# Side-chain swaps in a nanobody against an AbiEi antitoxin domain protein

The target was an AbiEi antitoxin C-terminal domain-containing protein from Cellulomonas.

Target sequence: MADALSLLPAPCVLPRLVRRGDLPPGEWVGMQLDGVLVALTDDVAVTTERPPEPGDRAQALAPALPRHGVLGRDAAAWVHAGGRAPARACVLVPVGVRRPDARPDRASAETVFAQGDVVVVAGVPVTSPVRTGADVARWVEGAAAVERLVALASCGVDLQEVRARLAAMTGRRHVRRAFGALEDASERVASLGVARGEPQRSASSGRAPVMR

Starting nanobody, numbered sequentially along the chain: QVQLVESGGGLVQAGGSLRLSCAASGRTFSIHAMGWYRQAPGKQRELVAAIDRGGRTLYGDFVKGRFTISRGNAKNTVYLQMNSLSVEDTAVYYCAATNMNLDLGVAMLPNFIDYWGQGTQVTVSS

The predicted pose of the binder on its target:
């Protein structure tokens, strides 16, 4: 859609990140159909010269961050690993700061951050990949937790490091079920390695995988 | 409540030096880190330098080596020694402080700044 480029100031290329509200109404759909943009969320897209990266996803959610806020749980997992965009941005605030005002586009929770629990992704505070895995296992419900953990592992997160982080949280809310989600994700990662012909590295290598 | 009071700004010729000071007063026991931001007309605020209670420091990419941040712990005062100034250093300089006990690069993100000073103008003439 060459007409959309003419609506931008010089230089004649789009910025990497484009918000729906910055385009004339027909151009959002048209530019996606023409392969100029790929949507990250309902309202944010990036240009297609390269695949979406964690920085693009962090920037897409940045407007939802309140003062003292950190992207967390399934939002942080999506930033790190991609996949299905979260319906609402989960934002974490430190215990003892004022809770952010309620908004339809975000969910908030209080937490304690340890050293190393927060990283900066394209200028945006996000929980570290290992902390994100622990939080996903504890706070994301059901099969979605396993899906996020598998996606994190596929992007290089060591699920054994996540397990160690969870073990340091003994006695905290949802830690027992979090170990269950982590075990399920670990088995699924091992099964994907066997299905792709990778060398077996897990105890489950003695049995045919059983999908449940 | 914390107030930040800045001093030391002004007009200086290129190649010259200035020393900025920021004194924190009030309930300062909670402050983990302090530092300086600057904003030139039409530009985003950018971190110049920061220092935490442990004496660890952080500098913006292009100011390292010319500027030095230091503090007097007992008074919760920080100083920014600015040497070899150029016209590109012309900006309003803001003292900033945070209660957040996180890694300095994270703690000094604007999102985590709890207190801002009023700003002091630094103008470097050619």
């Amino acid at each position: 859609m060459a007409d959309a480029l003419s609506l931008l100031p010089a230089p004649c290329v789009l910025p990497r990140l484009v918000r729906r509200g910055d385009l004339p109404p027909g151009e959002w759909v048209g530019m996606q159909l023409d392969g100029v943009l790929v949507a990250l969320t309902d309202d944010v897209a990036v240009t297609t010269e390269r695949p979406p990266e964690p920085g693009d996803r962090a920037q897409a959610l940045a407007p939802a961050l309140p003062r003292h806020g950190v992207l967390g749980r399934d939002a942080a997992a999506w930033v790190h690993a991609g996949g299905r965009a979260p319906a609402r941005a989960c934002v974490l605030v430190p215990v003892g700061v004022r809770r952010p005002d309620a908004r339809p586009d975000r969910a908030s929770a209080e937490t304690v951050f340890a050293q190393g629990d927060v990283v900066v992704v394209a200028g945006v505070p996000v929980t570290s990949p290992v902390r994100t895995g622990a939080d996903v296992a504890r706070w994301v419900e059901g099969a979605a937790a396993v899906e996020r953990l598998v996606a994190l592992a596929s992007c290089g997160v060591d699920l054994q490091e996540v397990r160690a982080r969870l073990a340091a949280m003994t006695g905290r809310r949802h830690v027992r079920r979090a170990f269950g989600a982590l075990e399920d994700a670990s088995e699924r990662v091992a099964s994907l390695g066997v299905a792709r012909g990778e060398p077996q590295r897990s105890a489950s290598s003695g049995r045919a995988p059983v999908m449940r | 409540q914390v107030q930040l009071v800045e001093s030391g700004g002004g007009l200086v010729q290129a190649g010259g030096s200035l020393r900025l000071s920021c004194a924190a007063s009030g309930r300062t026991f909670s402050i983990h880190a302090m530092g300086w931001y600057r904003q030139a007309p039409g530009k985003q605020r950018e971190l110049v330098a920061a220092i935490d209670r442990g004496g660890r420091t952080l500098y913006g990419d292009f100011v390292k080596g010319r500027f030095t941040i230091s503090r007097g712990n007992a008074k919760n005062t920080v100083y920014l020694q600015m040497n070899s100034l150029s016209v590109e250093d012309t900006a309003v300089y803001y003292c900033a402080a945070t209660n957040m006990n996180l890694d300095l690069g994270v703690a000094m993100l604007p999102n985590f700044i709890d207190y801002w000073g009023q700003g002091t103008q630094v103008t470097v003439s050619s």

Nothing was measured in the laboratory: all structures and binding effects were computed predictions.

1. The first candidate carried D103I in the binder's CDR3 loop, where the aspartate grazed target Q115 and G116. The swap is worth a look, because it greatly impaired predicted binding relative to the starting design. No reliable pose emerged, so the cause was uncertain, though a branched hydrocarbon may have suited these polar surroundings poorly.

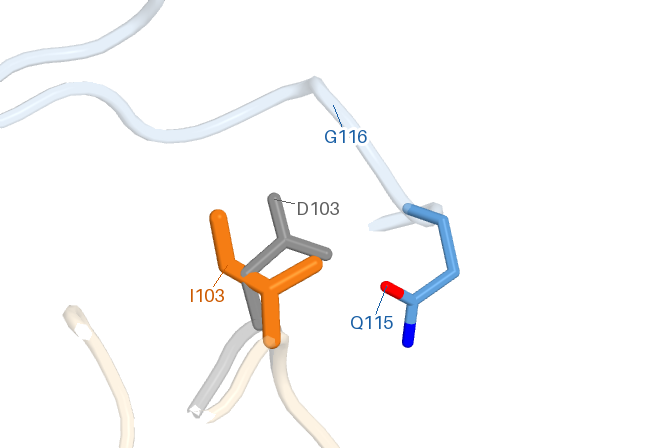
D103I overlaid on the earlier pose near target Q115 and G116, with the old side chain gray, the new one orange and target residues blue. These views use one predicted model apiece and draw its polar contacts as dashes; the text goes by what most predictions agree on, which may be fewer bonds.

2. I113V shortened a binder residue whose backbone hydrogen-bonded to target R67. With this swap, the modelled complex held about as before, and the starting design remained the running best. Valine kept the bond, which presumably had no need of the missing methyl group.

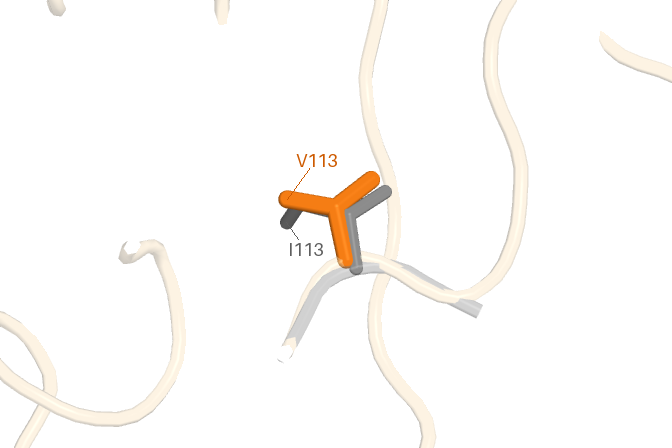
I113V, with no target residue close enough to be drawn.

3. D103E lengthened the binder aspartate that grazed target Q115 and G116. The swap was predicted to benefit binding, and this candidate became the running best. Glutamate rested against Q115 and hydrogen-bonded to the G116 backbone, while binder L102 gained contact with target V118. The extra methylene probably brought the carboxylate within bonding distance.

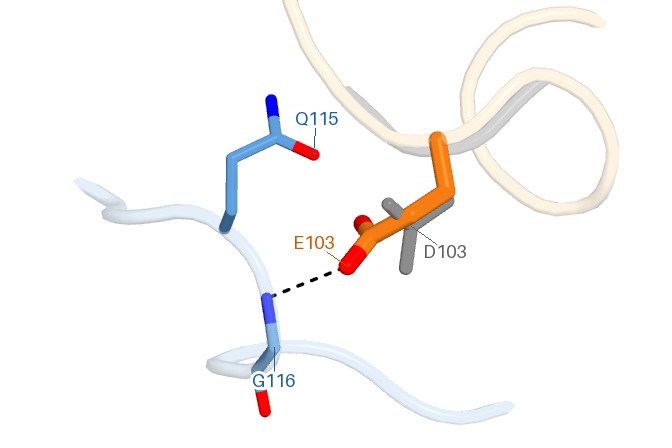
D103E beside target Q115 and G116.

4. N101H put a ring on a binder residue whose backbone hydrogen-bonded to target Q115. The swap merits attention because it impaired predicted binding, and it was set aside. Histidine only brushed Q115, suggesting that its bulk disturbed the backbone alignment needed for the bond.

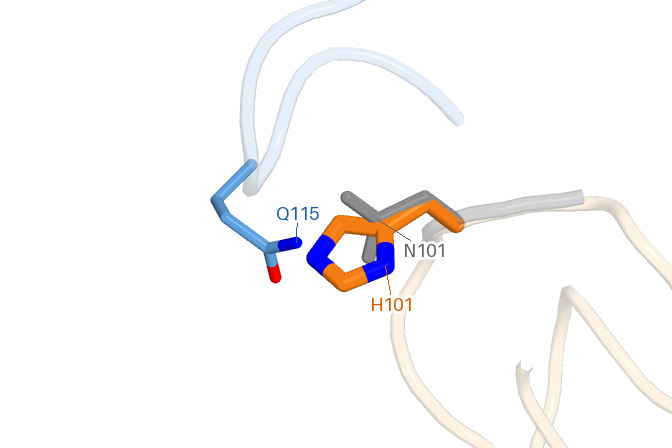
N101H beside target Q115.

5. V106L enlarged the binder valine that lay against target V118. Owing to this swap, the predicted complex weakened sharply, and valine stayed. The candidate could not be placed with confidence. Both side chains are hydrophobic, so the likely difficulty was fitting leucine's longer shape against the target strand.

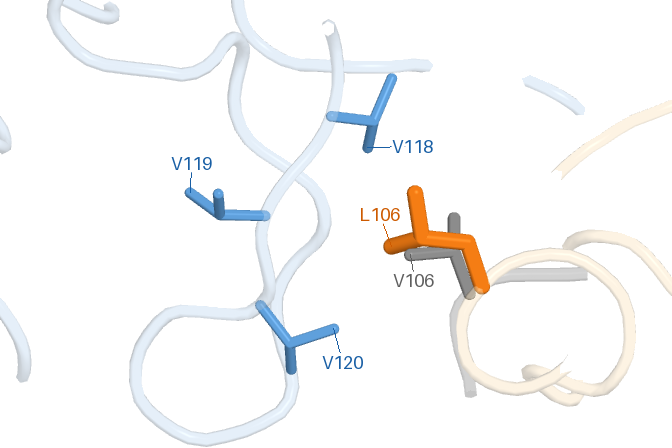
V106L overlaid on the earlier pose, with target V118, V119 and V120.

6. L102P replaced the binder leucine that touched target V118. Relative to the running best, the swap was predicted to be detrimental and was dropped. Proline made no lasting contact. Binder N101 lost its backbone bond to target Q115 and binder N111 its packing against target R67, although binder M100 reached target V97. Proline's constrained backbone may have reshaped the loop.

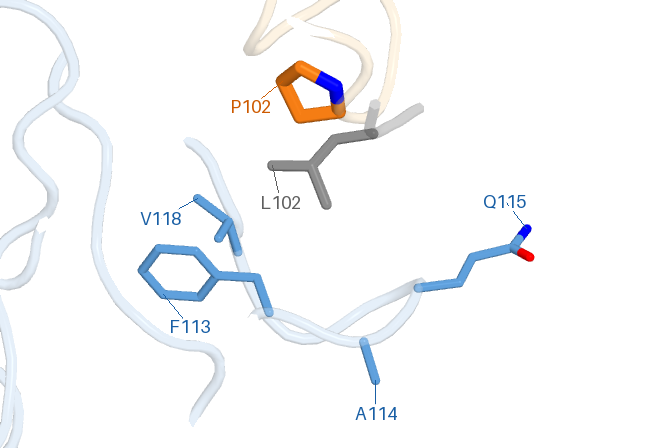
L102P with target F113, A114, Q115 and V118.

7. F112Y added a hydroxyl to the binder ring seated against target H68, V70 and P125. The swap is instructive because it severely impaired predicted binding, and phenylalanine was retained. No dependable pose was found. The hydroxyl may have lacked room or a bonding partner in this largely nonpolar patch.

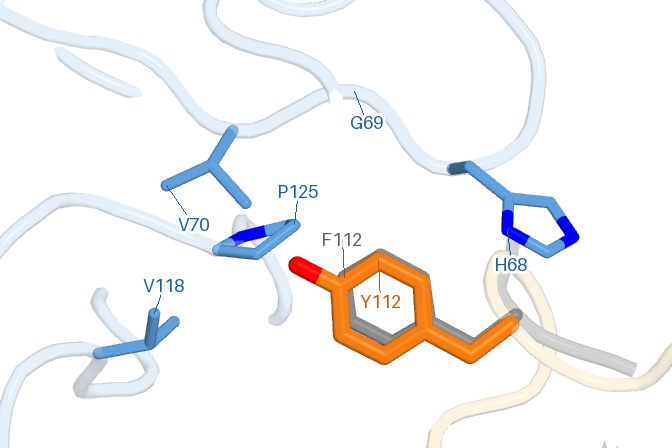
F112Y with target H68, G69, V70, V118 and P125.

8. G105E gave an acidic side chain to a binder glycine that skimmed target V120. Owing to the swap, the modelled complex strengthened, and the running best now carried D103E and G105E. Glutamate also only skimmed V120, so the contacts did not explain the gain.

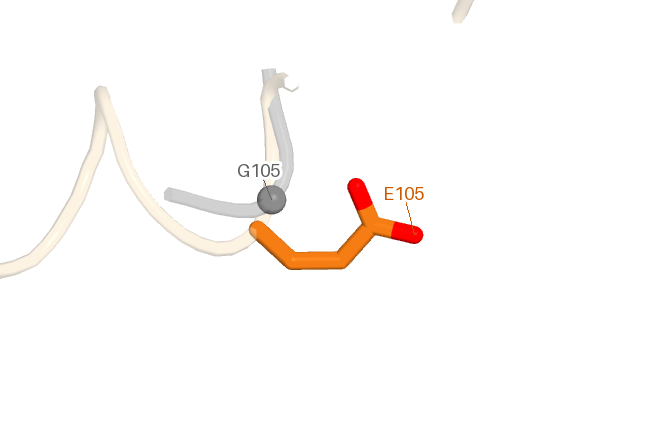
G105E, with no target residue near enough to be shown.

9. D114K reversed the charge of a binder residue that formed a salt bridge with target R67 and a hydrogen bond with target H68. The swap was predicted to be highly detrimental and was not kept. Lysine lost both interactions and scarcely met R67, probably because like charges repelled. Binder E105 gained packing against target V120, while binder L102 left target V118.

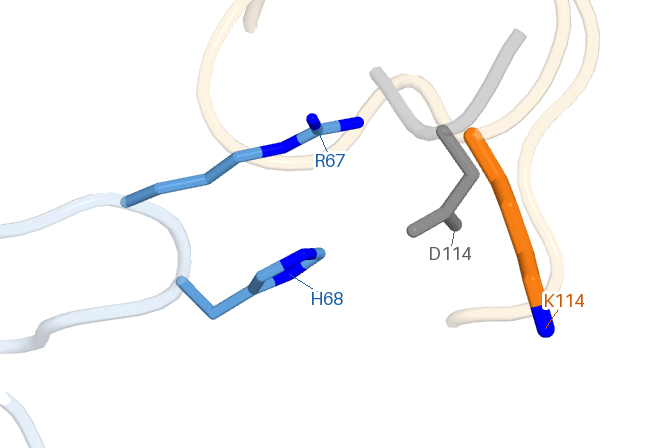
D114K beside target R67 and H68.

10. E103T replaced the binder glutamate that hydrogen-bonded to the backbone of target G116. The swap deserves notice because it impaired predicted binding, so glutamate stayed. Threonine merely brushed target Q115 and was probably too short to make the bond. Binder L102 lost target V118 and binder N111 its bond to target P66, though binder M100 gained target H68.

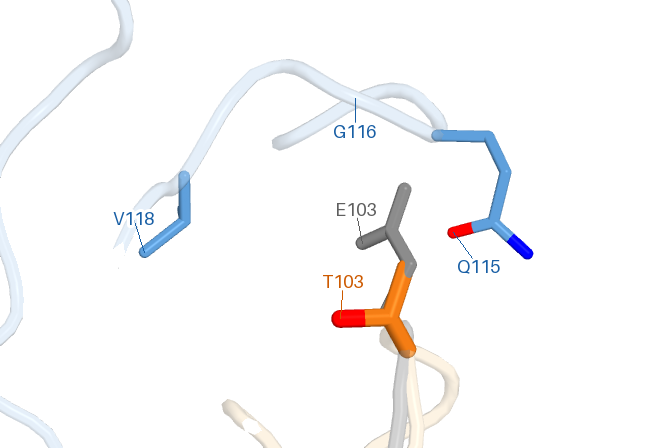
E103T with target Q115, G116 and V118.

11. N111F changed a binder asparagine that hydrogen-bonded to the backbone of target P66 and G69 and shared a backbone-to-backbone bond with target H68. Owing to the swap, the predicted complex weakened greatly, and the candidate was discarded. It had no trustworthy pose. The large, rigid ring may not have fitted against this target loop.

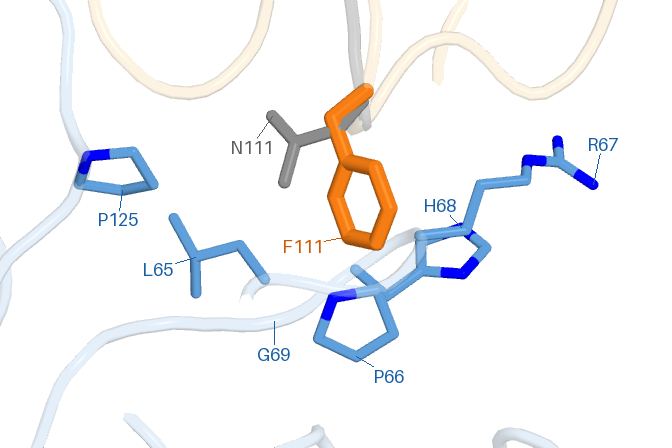
N111F overlaid on the earlier pose, with target L65 through G69 and P125.

12. E103S put a small hydroxyl side chain in place of the binder glutamate bonded to target G116. Relative to the running best, the swap was expected to harm binding and was dropped. Serine only grazed target V118, which binder L102 no longer packed against, while binder M100 gained target H68. As with threonine, polarity without reach seemed insufficient.

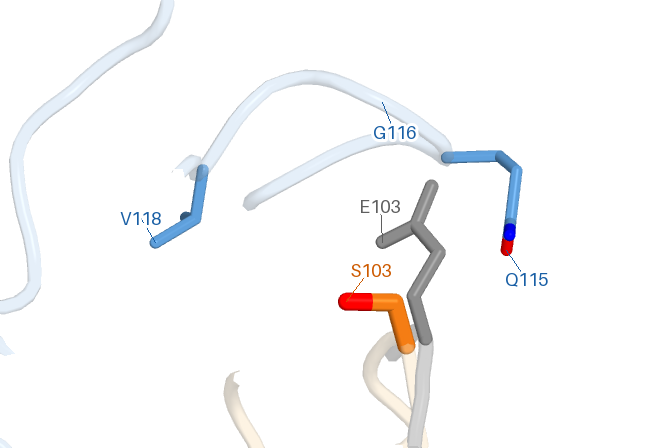
E103S with target Q115, G116 and V118.

13. L102I moved the branch point of the binder leucine lying against target F113 and V118. The swap is worth a look, because it hardly moved predicted binding; the running best kept leucine. Isoleucine only skimmed V118, and binder I113 lost its backbone bond to target R67. New contacts from binder M100 to target H68 and V97 may have compensated.

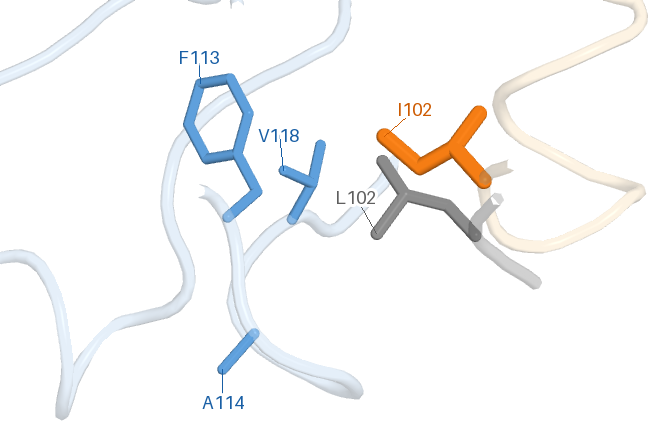
L102I with target F113, A114 and V118.

14. N111L removed the binder amide that bonded to the backbone of target P66 and G69. After the swap, the modelled complex held about as well as before, and asparagine was retained. Leucine kept the backbone bond to target H68 and settled against target L65 and P125, while binder M100 also met H68. Nonpolar packing apparently replaced the lost bonds, provided the side chain was smaller than phenylalanine.

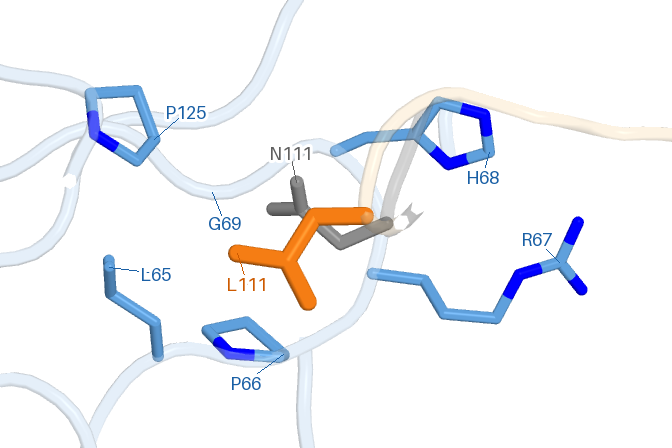
N111L with target L65 through G69 and P125.

15. M100S trimmed the binder methionine that leaned on target P94. The swap was predicted to be beneficial and joined D103E and G105E in the running best. Serine lightly touched target H68, and binder D114 gained packing against that histidine. Binder L102 lost target V118, and binder I113 its bond to target R67. A smaller residue may have let D114 settle closer, but the contacts gave no clear explanation.

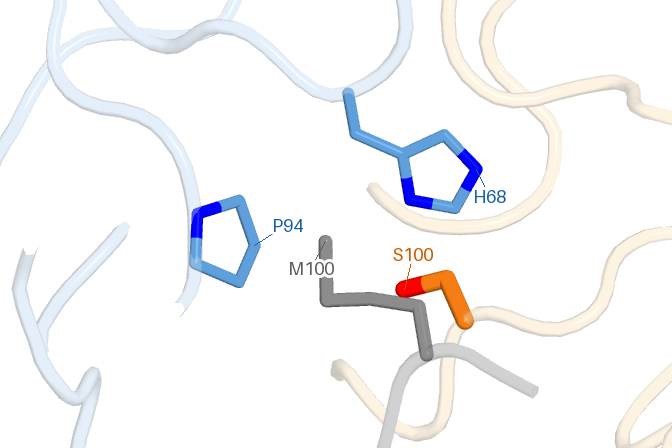
M100S with target H68 and P94.

16. L109F enlarged the binder leucine nestled against target V120, G123 and P125. The swap bears study because it greatly impaired predicted binding, and leucine stayed. Phenylalanine kept V120 and G123 but lost P125. Binder N111 met P125 instead and lost its bond to target P66; binder D114 lost its packing against target H68, while binder L102 regained target V118. The ring probably displaced neighbouring parts of CDR3.

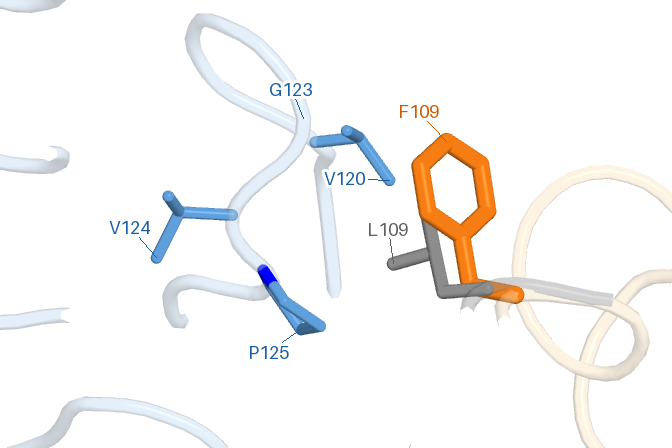
L109F with target V120, G123, V124 and P125.

17. F112L removed the binder ring that spanned target H68, V70 and P125. Owing to the swap, the predicted complex weakened, and the running best stood. Leucine reached only H68, probably being too small to cover the patch. Restored contacts from binder N101 to target Q115 and binder L102 to target V118 did not appear to make up the loss.

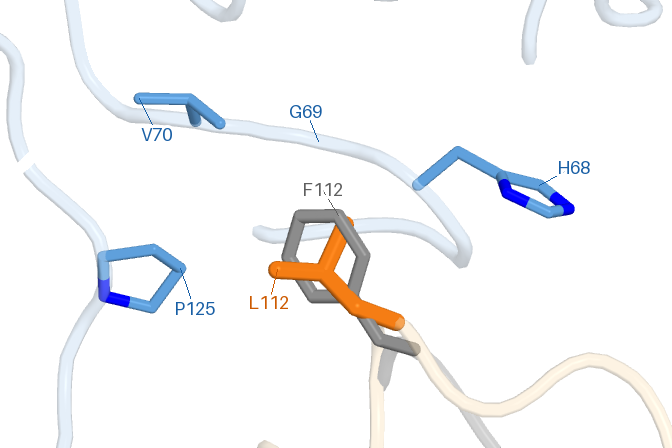
F112L with target H68, G69, V70 and P125.

The best design overall was candidate 15, carrying M100S, D103E and G105E. It was predicted to bind far better than the start, and its interface was modelled with confidence.

Final sequence: QVQLVESGGGLVQAGGSLRLSCAASGRTFSIHAMGWYRQAPGKQRELVAAIDRGGRTLYGDFVKGRFTISRGNAKNTVYLQMNSLSVEDTAVYYCAATNSNLELEVAMLPNFIDYWGQGTQVTVSS

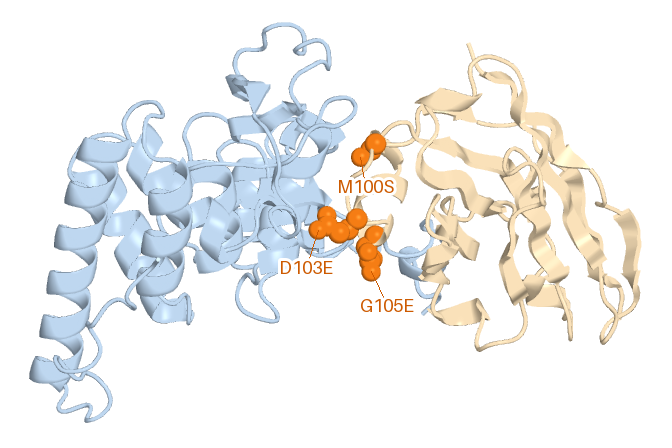
The final complex, with the target pale blue, the binder pale orange and the side chains changed by M100S, D103E and G105E as orange spheres.

The predictions favored an interface carried by binder CDR3 positions 103, 106, 109, 111, 112 and 114. The nonpolar contacts called for closely matched shapes: valine at 106 against target V118, leucine at 109 against target V120, G123 and P125, and phenylalanine at 112 against target H68, V70 and P125. The polar contacts favored glutamate at 103, long enough to reach the target G116 backbone, and aspartate at 114, facing target R67 and H68. Binder position 111 accepted either asparagine or leucine. Serine at 100 and glutamate at 105 helped for less evident reasons.

In the binder, the predictions argued against added bulk at 106, 109 or 112, loss of the ring at 112, an aromatic ring at 101 or 111, proline at 102, short or hydrophobic residues at 103, and a positive charge at 114.